Side-chain swaps in a minibinder against a bacterial helix-turn-helix protein

The starting design is a 69-residue helical minibinder that lays its first and third helices against a bacterial helix-turn-helix domain-containing protein. Every structure and effect described here is computed, not measured.

Target: MAKQPIYLTKEEREFVENYAKNGSHNAHLITRAKILLTLDRTGKKDHMRISRTAERHDVSRNTVYNIIDDFHNSKDITEFLTRKKRETPPVPAKIDGEVEAHIIALACSEVPEGYSRWTVRLIAEKAVELKIIDSISYVSVHHILKKHNLSLI

Starting design: GYREAIGDFRALHQKLKKSYDAEAARQAIEEFHEKYRSSMSISAENHFMSVLYEALEKVEEREARALAQ

Predicted structure:
Amino acid sequence: MAKQPIYLTKEEREFVENYAKNGSHNAHLITRAKILLTLDRTGKKDHMRISRTAERHDVSRNTVYNIIDDFHNSKDITEFLTRKKRETPPVPAKIDGEVEAHIIALACSEVPEGYSRWTVRLIAEKAVELKIIDSISYVSVHHILKKHNLSLI
Amino acid sequence: GYREAIGDFRALHQKLKKSYDAEAARQAIEEFHEKYRSSMSISAENHFMSVLYEALEKVEEREARALAQ
């Protein structure tokens, strides 16, 4: 689905550009900054597609999607660059017994319209959509399914 | 706890997927509900029961088709 476009203010763009130039920053964070600059539509007639952005920066498309979500869920550009990565806002993801029960129930339910089968990624997306948890990685979903001996066939 | 409820839920759901006996299925669902109603949050309980009643509908459909043959 289309993501909300990114428009950086002059101050934000300058900050991110300077951040990306500083080789002492963690390489992962420098890459995040560069991807954000590529996604910035300010002053551009065209925008680069998600797949092309991912290819240009040698990252997965999911990484680019997460960066977009992180930007829109951060209160300011400093938070975006200085925090450990999160896919969701300040409510931390907690995977307790209740969340595990919901994940298993979801995996056993009917597949959503438009899909042929459940995947760990689809379960993770639906769990967040249904407000079961604020965020959950597909790796965590995989672990939960494996823990309870559930195979997505 | 949740671990036991999840395990029993999965086992029951697997049995329902292959069942042709709607009355036995309904009874098994009620027994699961009674066993675990005080051990789960209302949210988890509702989710489990929703999935089990969907499975029960499929058992009823299977039973009806088998009787029509």
């Amino acid at each position: 689905m289309a993501k909300q476009p990114i428009y950086l203010t002059k101050e934000e763009r300058e900050f991110v550009e300077n951040y990306a130039k500083n080789g002492s920053h963690n390489a992962h964070l420098i890459t995040r900054a560069k991807i954000l600059l590529t996604l910035d539509r300010t002053g551009k007639k065209d925008h680069m597609r998600i797949s092309r952005t991912a290819e240009r920066h040698d990252v997965s498309r999911n990484t680019v999607y997460n960066i977009i979500d992180d930007f829109h869920n951060s209160k300011d550009i400093t938070e975006f660059l200085t925090r450990k990565k999160r896919e969701t806002p300040p409510v931390p993801a907690k995977i307790d017994g209740e969340v595990e029960a919901h994940i298993i129930a979801l995996a056993c339910s009917e597949v959503p319209e438009g899909y042929s089968r459940w995947t760990v990624r689809l379960i993770a997306e639906k769990a967040v959509e249904l407000k079961i948890i604020d965020s959950i990685s597909y790796v965590s979903v995989h672990h939960i399914l494996k823990k309870h001996n559930l195979s997505l066939i | 706890g949740y671990r036991e409820a999840i395990g029993d839920f999965r086992a029951l759901h697997q049995k329902l997927k292959k069942s042709y006996d709607a009355e036995a299925a309904r009874q098994a669902i009620e027994e699961f509900h009674e066993k675990y109603r005080s051990s789960m949050s209302i949210s988890a309980e509702n989710h489990f029961m929703s999935v089990l009643y969907e499975a029960l509908e499929k058992v009823e459909e299977r039973e009806a088709r088998a009787l029509a043959q």

From binder helix 1, Y2, I6, F9, R10 and H13 cover a largely nonpolar strip of the target that includes A101, I104, A105 and C108. From helix 3, H47, F48 and V51 converge on target A105. Around them, binder S41 hydrogen-bonds to target E98, binder S43 and H47 hydrogen-bond to target H102, and binder K58 forms a salt bridge with target E110. Each mutant carries one or more swaps in the binder and is compared with the parent, the best design so far.

1. E34→R is predicted to destabilize the complex severely. E34 lies on binder helix 2 and makes no lasting contact with the target, yet the mutant has no reliable bound arrangement. The swap reverses a charge, but the contacts do not explain the loss.

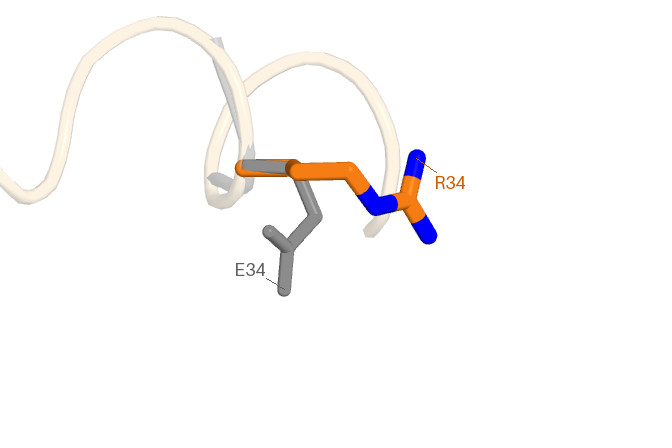
E34→R overlaid on the parent's pose, with the old side chain gray and the new one orange; target residues, blue in these close-ups, are too distant to appear here. Each close-up shows one of several predicted models, with close polar atoms joined by dashes; a bond that most other predictions lack is treated as absent in the text.

2. With Y2→F, I6→L and R10→H, the mutant is expected to be a much weaker binder, and its placement becomes uncertain. In the parent, Y2 rests on target G97, E98 and A101, I6 fits among target E100, A101, I104 and H148, and R10 hydrogen-bonds to the target backbone at H148 and N149. Losing a hydroxyl, moving a branch or shortening a side chain could each be responsible.

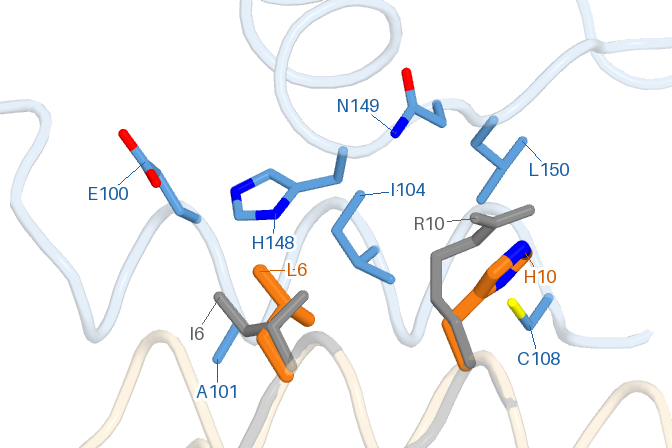
R10→H and I6→L on the parent's pose, near target A101, I104, H148 and L150.

3. I6→V, S41→D and V51→H together are predicted to destabilize the complex greatly. No dependable pose remains, so the reasons are inferences. Valine fills less of the space beside target I104, aspartate puts a negative charge next to target E98, and histidine brings a polar ring to where V51 meets target A105, C108 and S109.

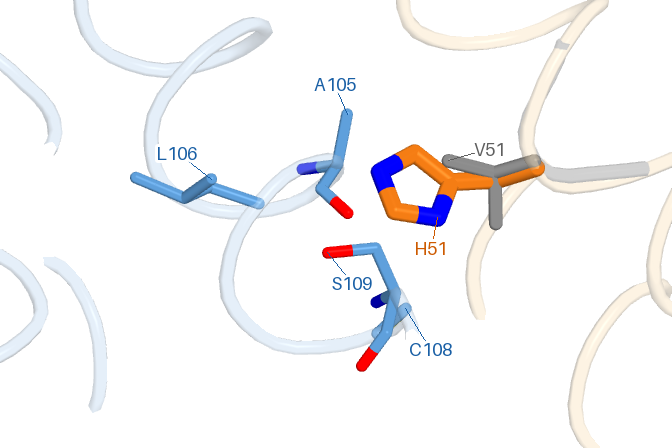
V51→H on the parent's pose, beside target A105, L106, C108 and S109.

4. R10→Q, H33→L and F48→M give what is expected to be a far weaker binder, with no trustworthy placement. Glutamine may not reach the target backbone as R10 does, and methionine lacks the flat ring that F48 lays over target A101 and A105. H33, on helix 2, has no regular contact to lose.

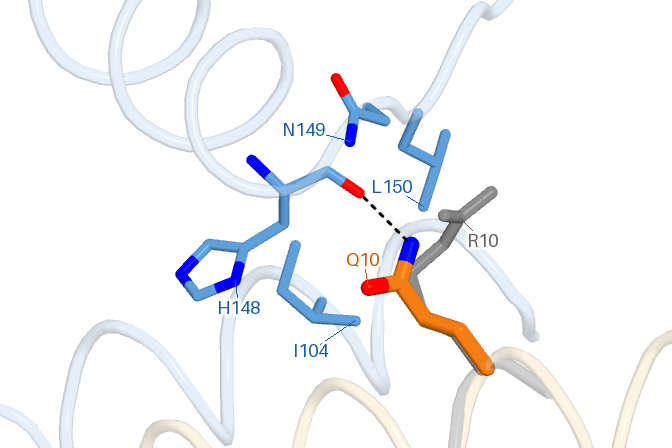
R10→Q with target I104, H148, N149 and L150.

5. Combining Y2→L, I6→M and S41→N is predicted to destabilize the complex sharply, leaving the binder without a settled position. The first two swaps stay hydrophobic but reshape both side chains around target A101, while asparagine changes the reach of the group that bonds to target E98. Similar chemistry may not be enough where shape matters.

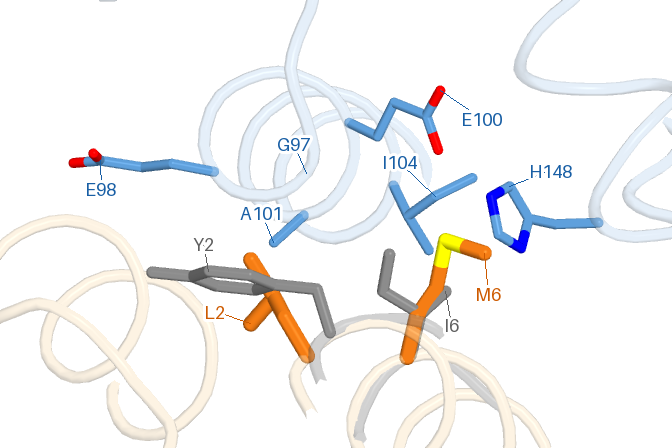
I6→M and Y2→L on the parent's pose, near target G97, E98, A101 and I104.

6. The mutant with R10→L, A44→Q and V51→Y is expected to be a much weaker binder and cannot be placed with confidence. Leucine cannot supply the hydrogen bonds of R10. On helix 3, A44 only grazes target E98, A101 and H102, and V51 sits against target A105, so larger side chains may crowd the two helices apart.

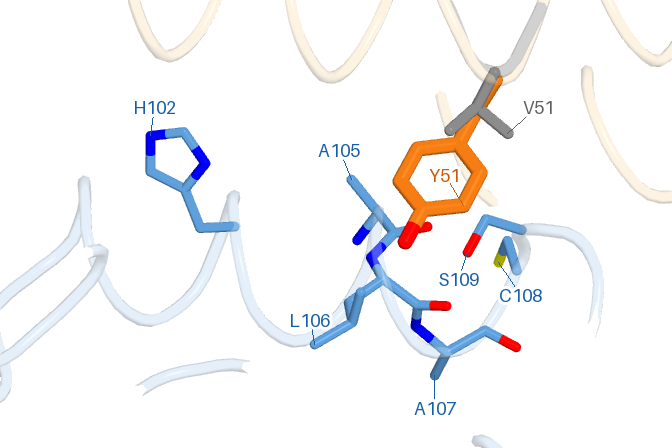
V51→Y on the parent's pose, facing target H102 and A105 through S109.

7. S43→V alone is predicted to destabilize the complex heavily. S43, near the start of helix 3, hydrogen-bonds to target H102, and the mutant loses any clear pose. Valine has no hydroxyl and is branched close to the backbone, which suggests that this site needs a small polar side chain.

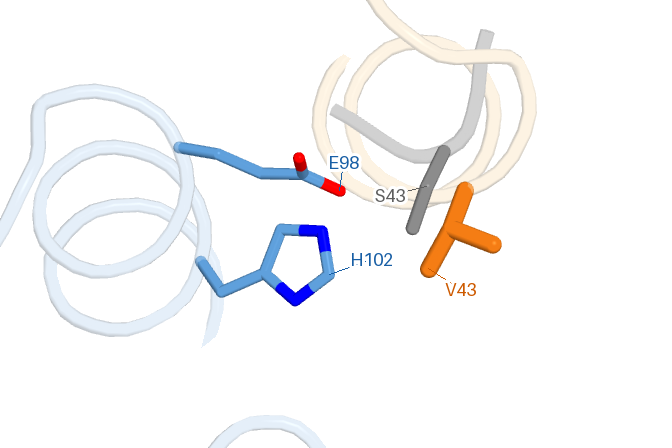
S43→V beside target E98 and H102.

8. Y2→N, H13→F and A44→S yield what is expected to be a weaker binder. N2 merely brushes target G97 and E98 and no longer reaches A101. F13 still touches target C108 but cannot make the histidine's hydrogen bond to its backbone. S44 remains as marginal as the alanine, and binder R10 slips off target I104. The thinner contact along helix 1 plausibly accounts for the decline.

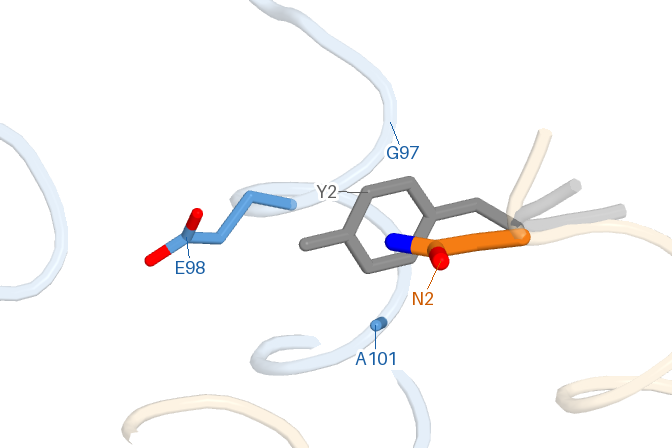
Y2→N with target G97, E98 and A101.

9. E54→K is predicted to stabilize the complex. On helix 3, E54 holds a negative charge close to target E110, whereas K54 leans against that glutamate and forms a salt bridge with it. Binder K58 gives up its own bridge to E110, so the gain probably comes from relieving repulsion more than from adding a bridge. This mutant becomes the parent.

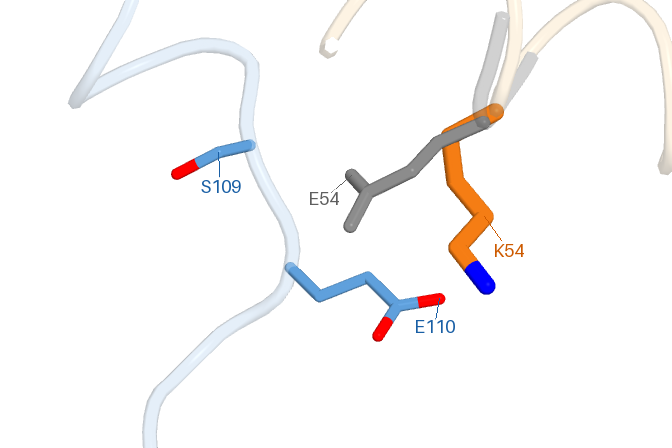
E54→K next to target S109 and E110.

10. Y2→L, I6→T and H47→Y are predicted to destabilize the complex drastically, and no credible pose survives. Leucine removes the ring beside target G97, and threonine puts a hydroxyl against nonpolar target A101 and I104. Tyrosine may be too long to copy H47, which bonds to target H102 while resting on A105 and L106.

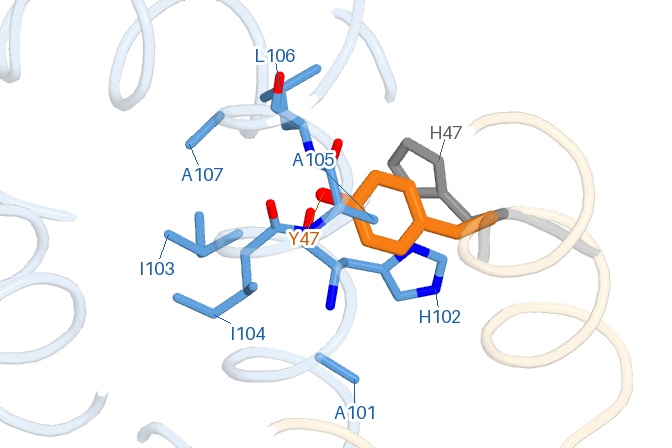
H47→Y on the parent's pose, along target A101 through A107.

11. E34→R, now in the parent carrying K54, is predicted to leave the complex about as stable as before. Where the glutamate has no persistent contact, R34 just skims target E11. The same swap is very costly in mutant 1, so its computed effect depends on the surrounding sequence. It is not kept here.

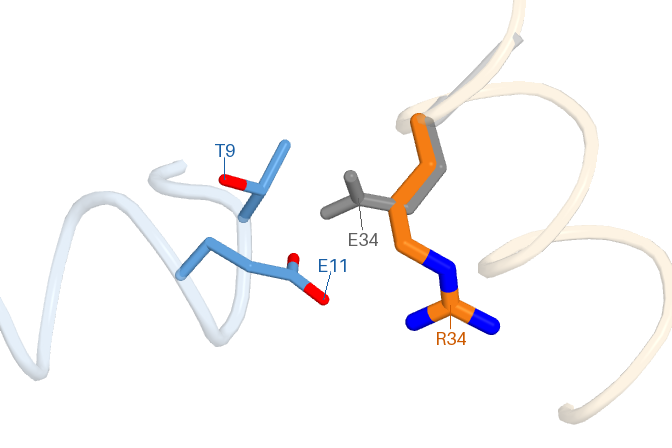
E34→R near target T9 and E11, with the parent overlaid on the mutant's pose.

12. With R10→H, H13→M and F48→W, a far weaker binder is expected. H10 keeps only target L150, losing the arginine's contact with I104 and H148 and its backbone hydrogen bonds. M13 touches target C108 without bonding to it. W48 keeps target A101 and A105 and adds a hydrogen bond to the A101 backbone, while binder V51 leaves target C108 and K58 regains E110. The new bonds apparently cannot offset the losses.

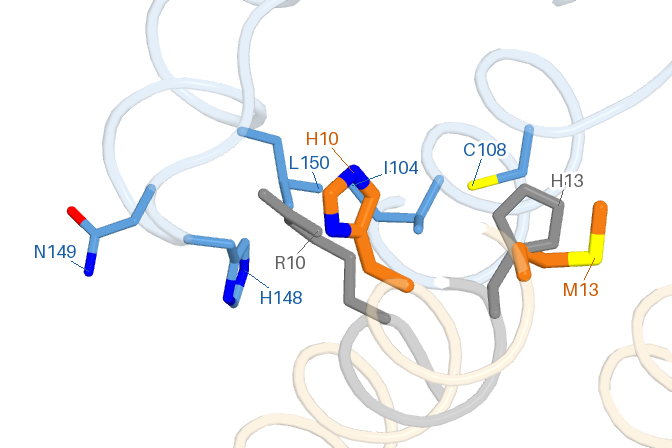
R10→H and H13→M with target I104, C108, H148, N149 and L150.

13. R10→M, E34→R and S50→A together are predicted to stabilize the complex, and the pose shifts. M10 gives up the backbone hydrogen bonds but still covers target I104, H148 and L150, so a long, flexible side chain may matter more here than charge. R34 now forms a salt bridge with target E11, and A50, on helix 3, lightly touches target P5 and Y7, where serine has no stable contact. Credit cannot be divided, and all three swaps pass into the new parent.

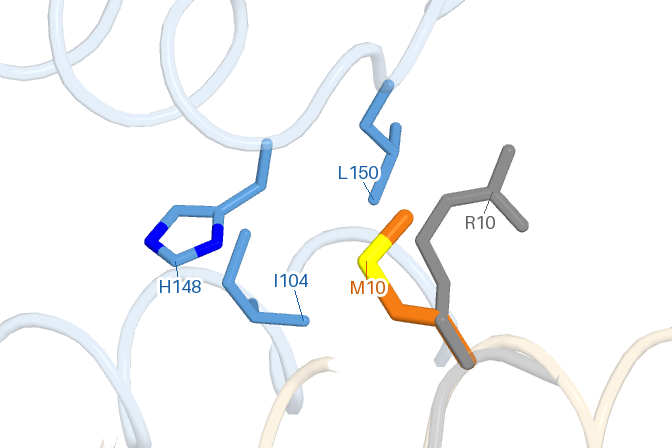
R10→M against target I104, H148 and L150, with the parent overlaid on the mutant's pose.

14. The mutant with R3→Y, K17→L and Y36→F is expected to be a stronger binder. On helix 1, R3 places a positive charge near target K147, whereas Y3 lies against K147 and H148, plausibly trading repulsion for close contact. Positions 17 and 36 stay clear of the target but could act through the fold. Elsewhere, binder I42 meets target T82 and binder E45 pairs with target R83, although binder R37 also nears that positive charge. None of the swaps is tested alone, and all three are carried forward.

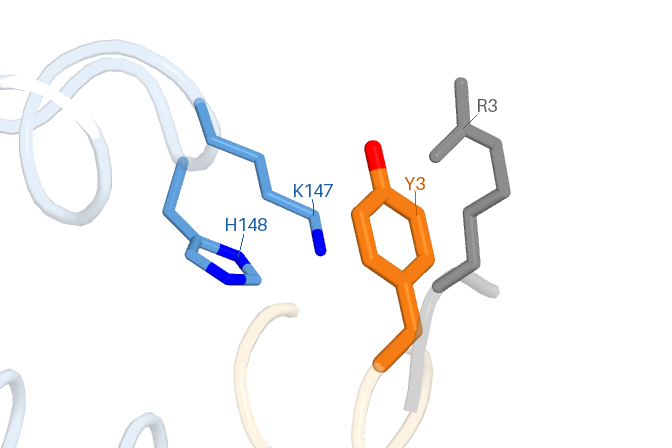
R3→Y with target K147 and H148.

15. Y2→K, R37→N and E57→Q are predicted to destabilize the complex profoundly, leaving its geometry unresolved. Lysine removes the ring over target G97, E98 and A101. Asparagine cannot keep the salt bridge that R37, on helix 2, makes with target D70. Glutamine looks the mildest change, since it is similar in size to E57, which rests against target S60.

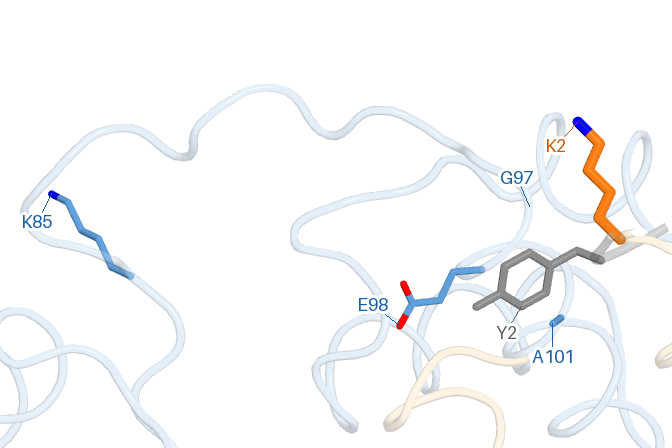
Y2→K with target K85, G97, E98 and A101.

16. E45→R is predicted neither to stabilize nor to destabilize the complex appreciably. E45, on helix 3, pairs with target R83 but sits near the like charge of target D70. In a shifted pose, R45 pairs with target E12 instead, and binder H33 meets target Y7, L8 and T9. Binder R37 loses target D70 and binder I42 loses target L29, so gains and losses seem to cancel. The parent stays.

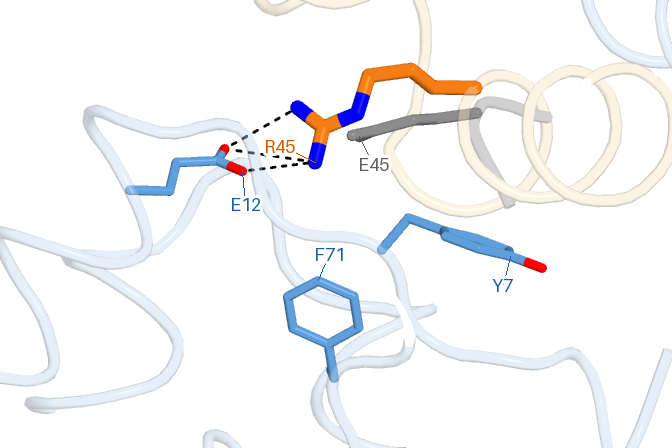
E45→R with target Y7, E12 and F71, and the parent overlaid on the mutant's pose.

17. S41→L, H47→M and K58→R make what is expected to be a much weaker binder. L41, in the loop before helix 3, touches target E98 but cannot hydrogen-bond to it. M47 reaches target I132 but loses target H28 and the hydrogen bond to H102, while R58 preserves the bridge to target E110. The pose moves, taking binder R37 off target D70 and binder I42 off target L29. The two lost hydrogen bonds are likely contributors.

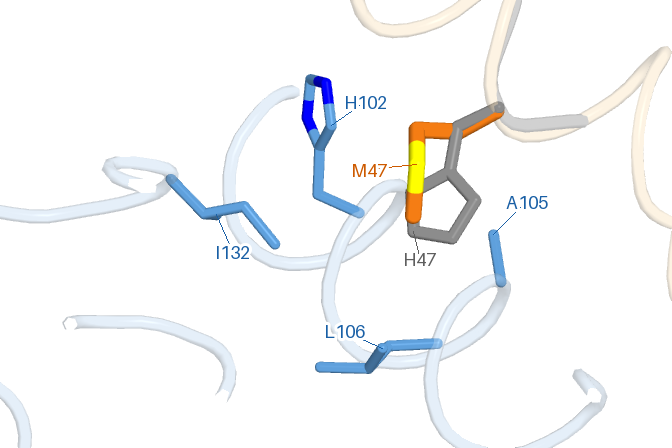
H47→M with target H102, A105, L106 and I132, and the parent overlaid on the mutant's pose.

The best design overall is mutant 14, which carries R3→Y, R10→M, K17→L, E34→R, Y36→F, S50→A and E54→K. It is expected to be a far stronger binder than the starting design, and its interface is predicted with confidence.

Final design: GYYEAIGDFMALHQKLLKSYDAEAARQAIEEFHRKFRSSMSISAENHFMAVLYKALEKVEEREARALAQ

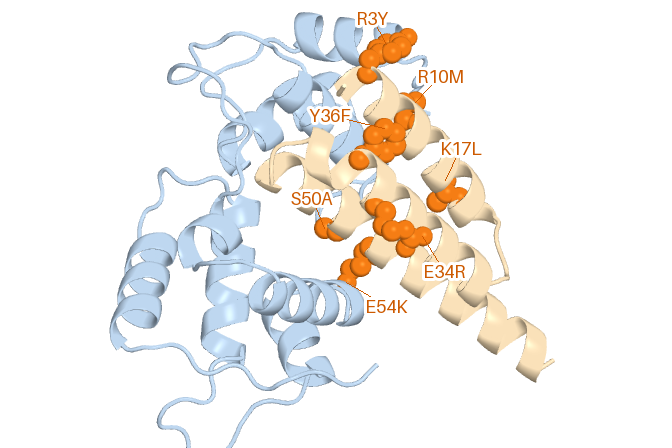
The final complex, with the target pale blue, the binder pale orange and side chains that differ from the start as orange spheres.

The predictions favor close-fitting, mostly hydrophobic cover over target A101, I104, A105 and C108, supplied by binder Y2, I6, F9, F48 and V51. Beside this strip, they favor an uncharged ring at binder position 3, against target K147, and a long side chain such as methionine at position 10, across target I104, H148 and L150. Most of these preferences are inferred from combined swaps.

The modelled interface also wants hydrogen-bonding side chains at its edges: binder H13 for the backbone of target C108, S41 for target E98, and S43 and H47 for target H102. Positive charge suits the region facing target E110, where K58 holds the final salt bridge and lysine is preferred to glutamate at binder position 54. A second patch adds binder I42 against target L29 and T82, with salt bridges from binder R37 to target D70 and from binder E45 to target R83.

The predictions argue against placing like charges near target E110 or K147, reshaping binder Y2 and I6, putting bulky rings at position 51, or trading the hydrogen-bonding side chains at positions 13, 41, 43 and 47 for nonpolar ones.